# Side-chain swaps in a minibinder against a PH domain-containing protein

The target is a PH domain-containing protein from Oceanospirillales, or possibly one domain of it.

Target sequence: MMSDETTRHPDIEIYIKSRSLEQILAWLEQLSESLQAVETAGSTHHLSCIIKGQTIPVMIHERALGKAWTSLWFRSDATPWERDLDCAEEASRALDTQVRCIVSGWEDGDDPDEWWRIENGNTEKISWRTE

Starting binder: NELAKALDEYFFEEGKRFREEMRKKGVMIAPLYLFILANAAVKFYKNTGDAEKAVEIFERALEVMREEGPEAAMEELRRALQ

Predicted starting complex, target first:
């Protein structure tokens, strides 16, 4: 982590709208020096990738929040992204779809109900858990 | 509804604390599971008006997650919401 103004997120998690496992894996393969499946249990897929020389465990959960959303979780602080938002913007461009991530990165003391919504090159704050 | 927002904030903050607790033990919990749990407990409160039970459901599922993992916690959640 090289940013002096923000704490690098300890992991990265994004939610991808309406894209298949195969589409997401294709993007991960382009992003990675190596991508290896480790285990699949139903709609949950555990993988390991190497990005810029760093081994990163990954979990994909298909239909994580109803039928439309697949979660993609990088379980490491060694990703090329400082924040979930940075990953989400890249994913939205590459997959050409809406991506969401929590503003706080699940860190203590931040805005618990705030989410970033990224779509068509636009980023805005929303409340995803509203009435 | 002020209570629904307060519960949401409580569940979200407890989930963050739980993630930190587990990380200290060398286990990182995917945020997805905590998001599902918080949403379900708040929805239970909104549907029933029973805040005490919503808290009980959330805390029981967290205990199962601590002891048996996130998949078991999701099963406990489903059972509690029947």
């Amino acid at each position: 982590m090289m940013s002096d103004e923000t704490t690098r997120h300890p992991d990265i998690e994004i939610y991808i709208k309406s894209r298949s496992l195969e589409q997401i894996l294709a993007w991960l393969e382009q992003l990675s020096e190596s991508l290896q499946a480790v285990e699949t249990a139903g709609s949950t897929h555990h993988l390991s990738c190497i990005i810029k020389g760093q081994t990163i465990p990954v979990m994909i959960h298909e239909r994580a929040l109803g039928k439309a959303w697949t979660s993609l979780w990088f379980r490491s602080d060694a990703t090329p992204w400082e924040r979930d938002l940075d990953c989400a913007e890249e994913a939205s461009r590459a997959l050409d779809t809406q991506v969401r991530c929590i503003v706080s990165g699940w860190e203590d003391g931040d805005d618990p109900d705030e989410w970033w919504r990224i779509e068509n090159g636009n980023t805005e704050k929303i409340s995803w858990r509203t009435e | 509804n002020e209570l629904a927002k307060a519960l949401d904030e409580y569940f979200f903050e407890e989930g963050k604390r739980f993630r930190e607790e587990m990380r200290k033990k060398g286990v990182m919990i995917a945020p997805l599971y905590l998001f599902i749990l918080a949403n379900a407990a708040v929805k239970f409160y909104k549907n029933t008006g029973d805040a005490e039970k919503a808290v009980e459901i959330f805390e029981r599922a967290l205990e199962v997650m601590r002891e048996e993992g996130p998949e078991a916690a999701m099963e406990e959640l489903r059972r509690a919401l029947q």

All structures and binding effects here are computed predictions, and experiments might show something different.

## M28P

The binder's M28 lies in the loop between its first two helices, resting against target D11, W73 and R75. What happens if it becomes proline?

The swap is predicted to impair binding severely, so the starting design remains the running best. No reliable complex emerges. Proline may lack methionine's reach, or its rigid backbone may distort the loop.

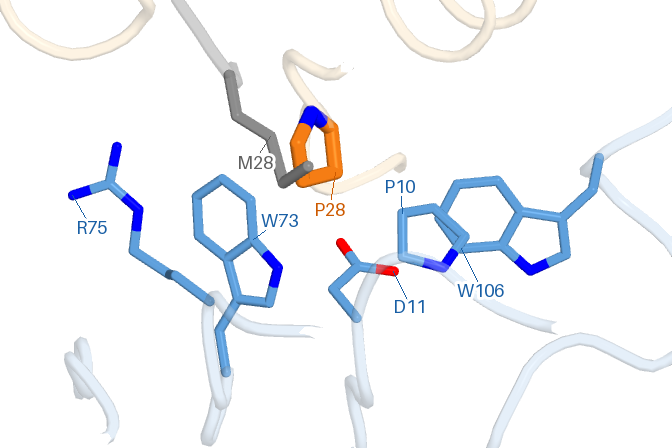
M28P, with the old side chain in gray, the new one in orange, and target residues including D11, W73 and R75 in blue. In every panel, a dashed line is a polar contact in that particular model; the description keeps to bonds found in a majority of the models.

## D8R

In helix 1, binder D8 forms a salt bridge with target R129 but sits near the negative D113. How does arginine fare here?

It is predicted to improve binding, and this variant becomes the running best. R8 pairs with target D113 and E131, which probably outweighs repulsion from R129. Binder N39 and K46 also gain contact with E131.

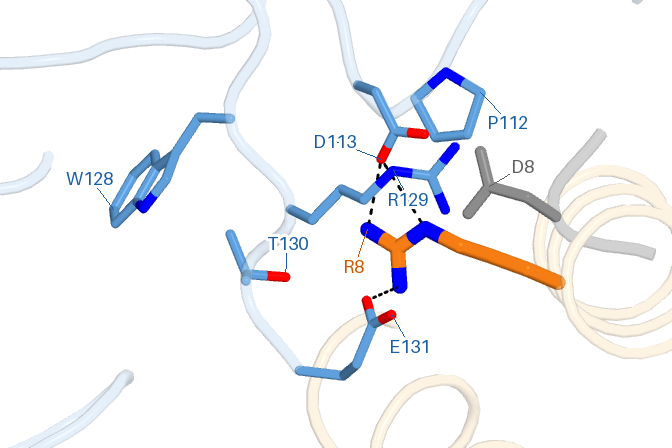
D8R beside target D113, R129 and E131.

## K16M

Binder K16, in helix 1, leans on target W106 and hydrogen-bonds to the backbone of D110. What does uncharged methionine do in its place?

Predicted binding is about the same, and the running best keeps K16. M16 lies against both W106 and D110, so packing may replace the hydrogen bond, or that bond may matter little.

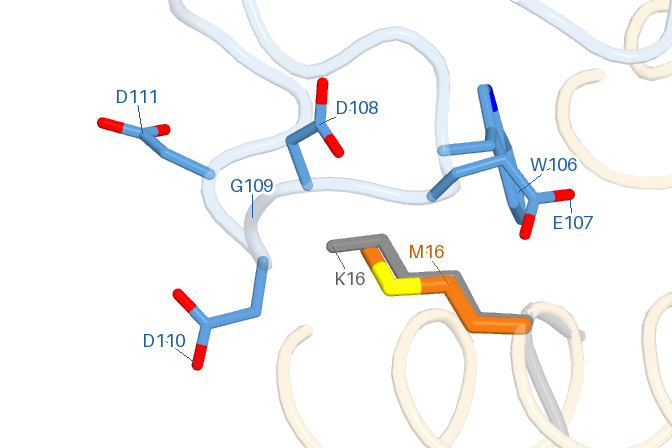
K16M beside the target loop from W106 to D111.

## K16A

Alanine removes most of the same binder side chain that reaches target W106 and D110. Does the length matter?

Again the predicted effect is neutral, and the swap is not kept. A16 still touches W106. Together with methionine, this suggests that neither charge nor length is essential here.

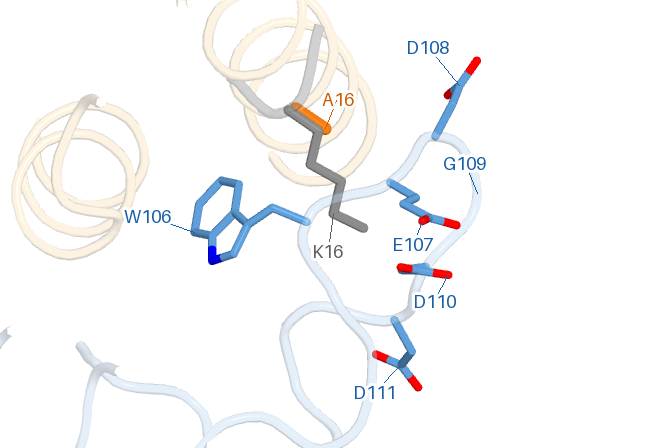
K16A with target W106, D110 and their loop neighbors.

## A38K

Binder A38, in helix 2, has no lasting contact with the target. What follows from putting lysine there?

A38K is predicted to improve binding and joins D8R in the running best. The longer, positive side chain reaches target E131, and the resulting salt bridge is the likely source of the gain.

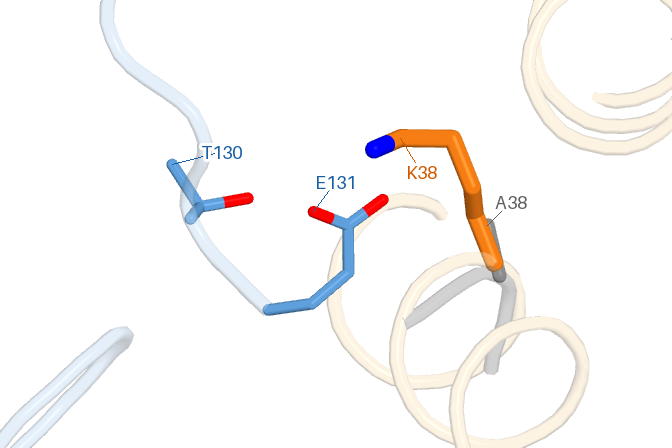
A38K near target T130 and E131.

## F12M

The ring of binder F12, in helix 1, sits against target I102 and P112. How does methionine, also hydrophobic, compare?

It is predicted to impair binding greatly, so F12 stays. M12 keeps P112 but loses I102, as does binder F35. A broad, rigid ring probably covers this nonpolar patch better than a flexible chain.

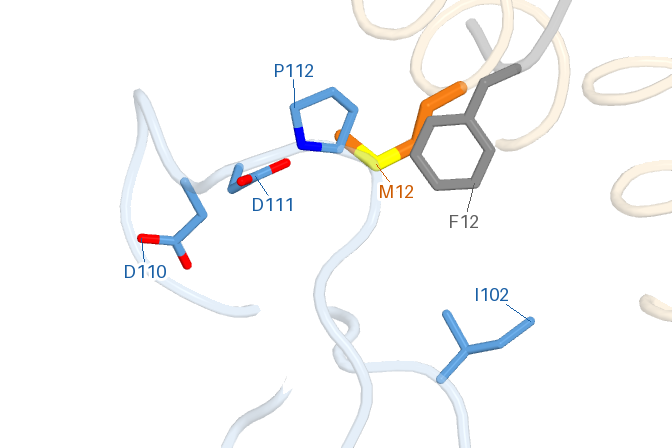
F12M with target I102 and P112.

## K16Y, R19K and I29W

In helix 1, binder K16 now only grazes target G105 and D110, while R19 forms a salt bridge with target D11. The binder's loop residue I29 brushes target W73. What comes of tyrosine, lysine and tryptophan at these respective positions?

Together they are predicted to impair binding sharply, and none is kept. The binder cannot be placed with confidence, so there are no contacts to explain the result. Crowding by the new rings is plausible, but no single swap can be blamed.

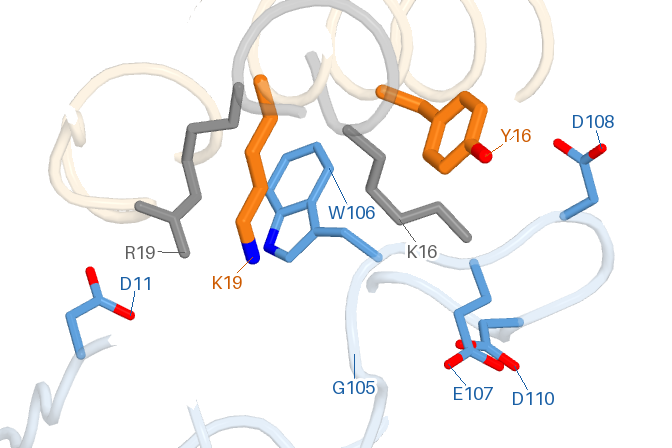
K16Y and R19K near target D11, G105, W106 and D110.

## N39Q

Binder N39, in helix 2, nestles against target T130 and E131, hydrogen-bonding to T130's side chain and backbone. What if glutamine moves the amide one carbon farther out?

This small extension is predicted to impair binding by a wide margin, and N39 remains. Q39 bonds to T130's side chain but no longer to its backbone, while binder K38 switches from target E131 to D113. The site seems to suit asparagine's shorter reach.

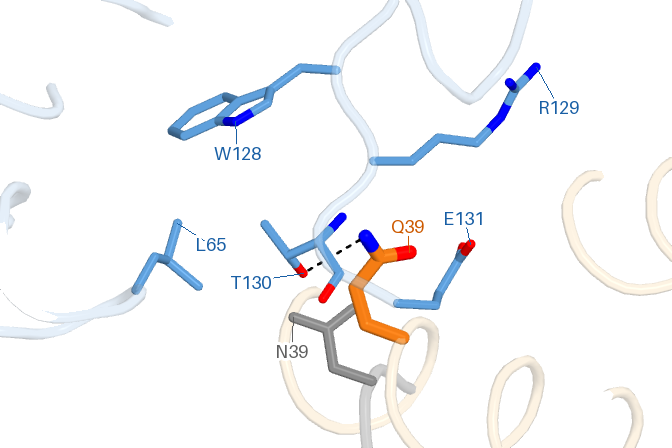
N39Q among target L65, T130 and E131.

## L32E

Early in helix 2, binder L32 is surrounded by target Y15, H61, A64 and L65, and its backbone hydrogen-bonds to target E13. How does this pocket respond to glutamate?

The variant is predicted to impair binding and is set aside. E32 keeps the backbone bond and adds hydrogen bonds to H61 and S71, but loses A64 and L65. Those new bonds probably cannot repay the lost hydrophobic packing and the repulsion from target E13.

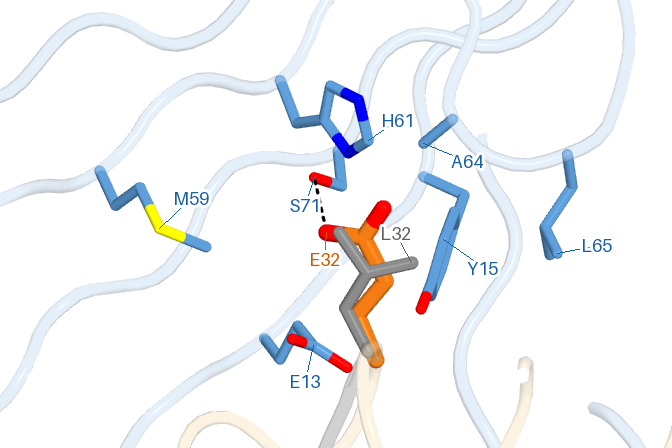
L32E with target E13, Y15, H61, A64, L65 and S71.

## Y33H, N39D and K43E

Along binder helix 2, Y33 rests on target M59, N39 engages target T130 and E131, and K43 has no regular partner. What happens when they become histidine, aspartate and glutamate?

The combination is predicted to impair binding heavily, leaving the running best unchanged. H33 loses M59, and E43 remains without a partner. D39 gives up the bond to T130's backbone and brings negative charge near E131, which loses its salt bridge to binder K38. Both lost packing and repulsion may contribute, in unknown shares.

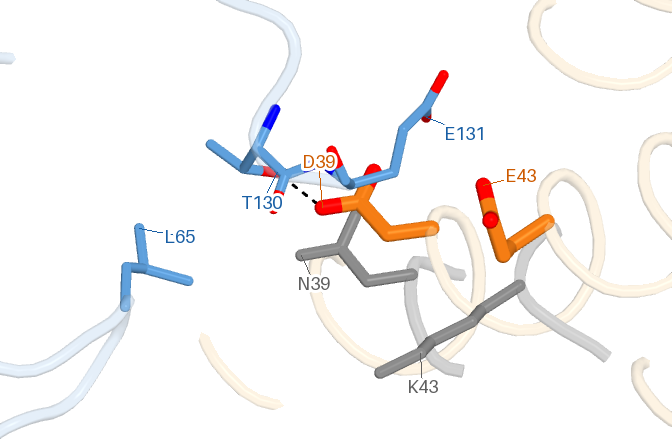
N39D and K43E with target L65, T130 and E131.

## R19V, M28K and I29V

Binder R19, in helix 1, pairs with target D11. In the binder's loop, M28 covers target P10, D11, W73 and R75, while I29 skims W73. What is the effect of lysine at 28 with valines at 19 and 29?

These swaps are predicted to impair binding strongly and are dropped. K28 takes over the salt bridge to D11 without reproducing methionine's packing, and the valines make little or no contact. The binder shifts, separating its R8 from target D113 and its F12 from target I102. The original residues may jointly hold it in position.

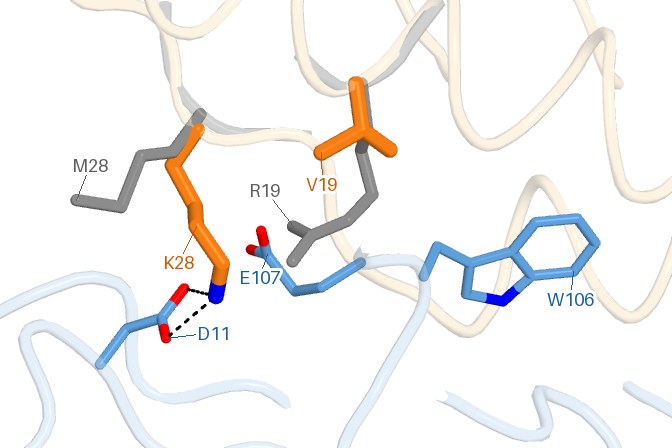
M28K and R19V near target D11, W106 and E107, with the old binder laid onto the new pose.

## R8E

Binder R8, in helix 1, bridges target D113 and E131 while lying against R129. What does glutamate do there?

Reversing the charge is predicted to impair binding, so R8 is retained. E8 hydrogen-bonds to target T130 but forfeits the salt bridges and sits near D113. As with the starting aspartate, an acid seems poorly matched to these acidic neighbors.

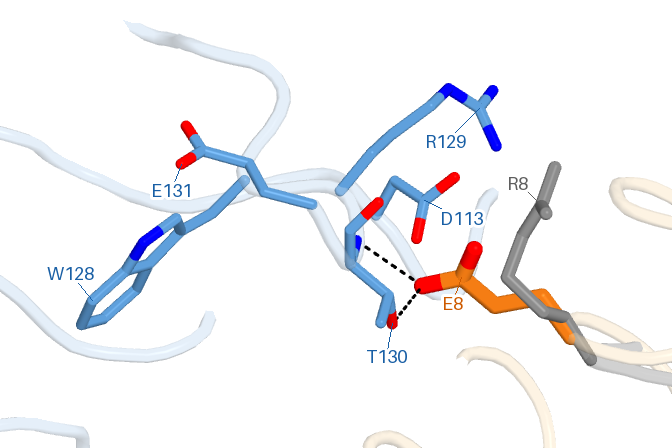
R8E with target D113, R129, T130 and E131.

## E9K, E13L and E68K

In binder helix 1, E9 contacts target P112 and the binder's own E13 lightly touches target D110. Binder E68 sits in a loop without steady target contact. What results from replacing these acids with lysine, leucine and lysine?

The set is predicted to improve binding, and all three swaps enter the running best. K9 forms a salt bridge with D110, L13 packs against it, and binder F12 gains contact with target S104 and D110. K68 remains unengaged. A less negative binder plausibly suits this acidic target loop, though no swap can be credited alone.

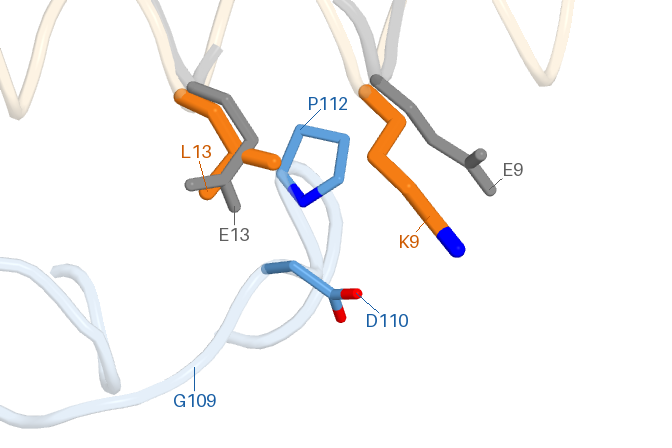
E9K and E13L beside target G109, D110 and P112.

## R8K

Binder R8 now touches target P112 as well as R129, and still pairs with D113 and E131. How does lysine compare?

Predicted binding hardly changes, and the running best keeps arginine. K8 preserves the salt bridges, while binder K46 replaces K38 as a partner for E131. Positive charge appears to matter more than which group carries it.

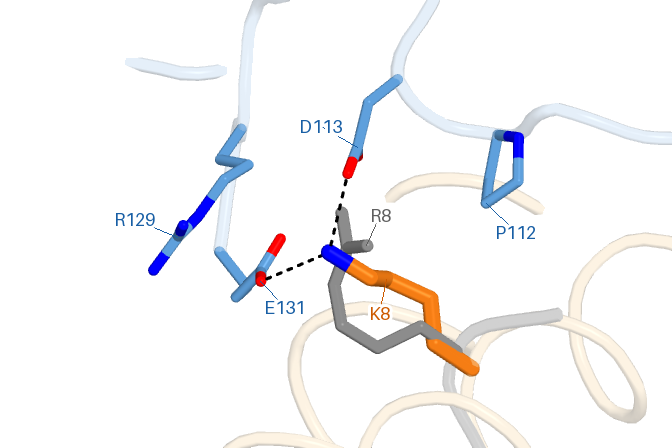
R8K with target P112, D113, R129 and E131.

## R8Y

Tyrosine offers a ring and a hydroxyl where binder R8 meets target P112, D113, R129 and E131. What does that exchange bring?

It is predicted to impair binding markedly, by a large margin, and is not carried forward. Y8 touches and hydrogen-bonds to D113 but cannot form salt bridges, and binder K9 loses target D110. The missing charge is a likely cause, perhaps compounded by the ring's bulk.

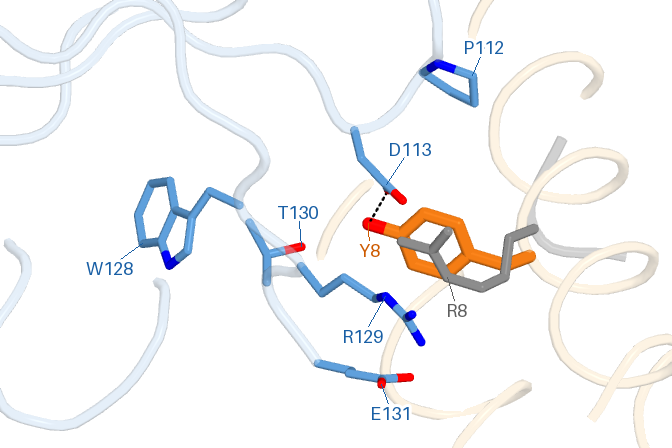
R8Y near target P112, D113, R129 and E131.

## F35I

Binder F35, in helix 2, lies among target Y15, L65, I102 and W115. What happens with the smaller isoleucine?

Binding is predicted to stay roughly level, and F35 remains. I35 keeps L65 and W115 while losing Y15 and I102, suggesting that partial hydrophobic coverage is enough here.

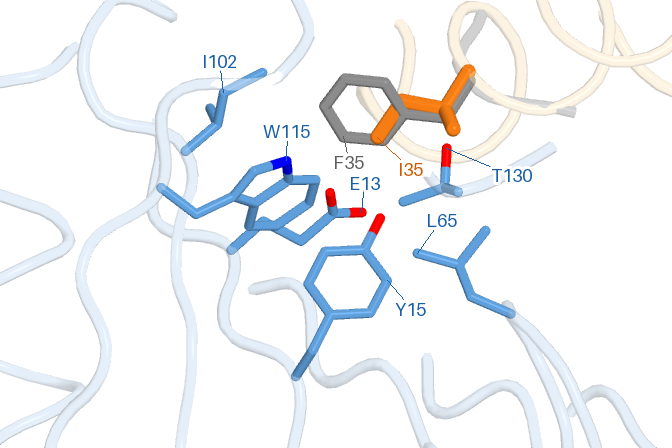
F35I among target Y15, L65, I102 and W115.

## The overall best design

The best design carries D8R, E9K, E13L, A38K and E68K, which together are predicted to improve binding greatly over the start. Its interface is modelled with confidence.

Final binder: NELAKALRKYFFLEGKRFREEMRKKGVMIAPLYLFILKNAAVKFYKNTGDAEKAVEIFERALEVMREKGPEAAMEELRRALQ

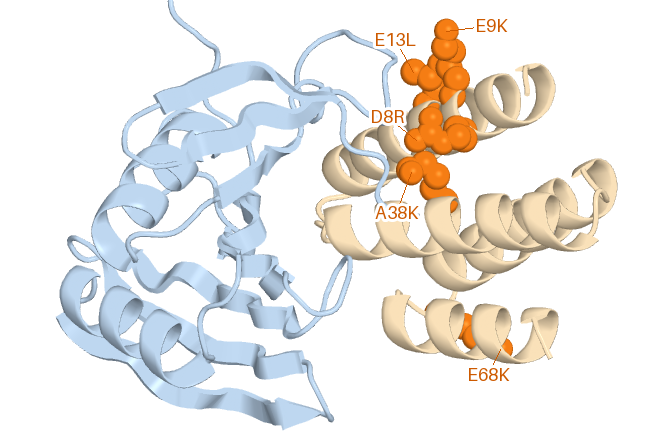
The whole final complex, with the target pale blue, the binder pale orange and the side chains that differ from the start as orange spheres.

## What this target wants from a binder

The predictions favor positive side chains facing the target's acidic loops: arginine or lysine at binder position 8 for target D113 and E131, and lysine at 38 for E131. They also favor binder K9, L13 and K68 as a group, with the first two meeting target D110.

For close packing, they favor phenylalanine at binder position 12 against target I102 and P112, leucine at 32 beside target Y15 and L65, and asparagine at 39 for its bonds to target T130. Binder M28 by target W73, R19 by target D11 and Y33 by target M59 look worth keeping, though the last two are changed only in combinations. Position 35 accepts phenylalanine or isoleucine. Position 16 tolerates methionine or alanine in an earlier design, although K16 hydrogen-bonds to the target's loop backbone in the final one.

The predictions disfavor acids at binder positions 8 and 32, tyrosine at 8 and proline at 28. They also warn against assuming that similar residues are interchangeable, since F12M and N39Q both carry large predicted costs.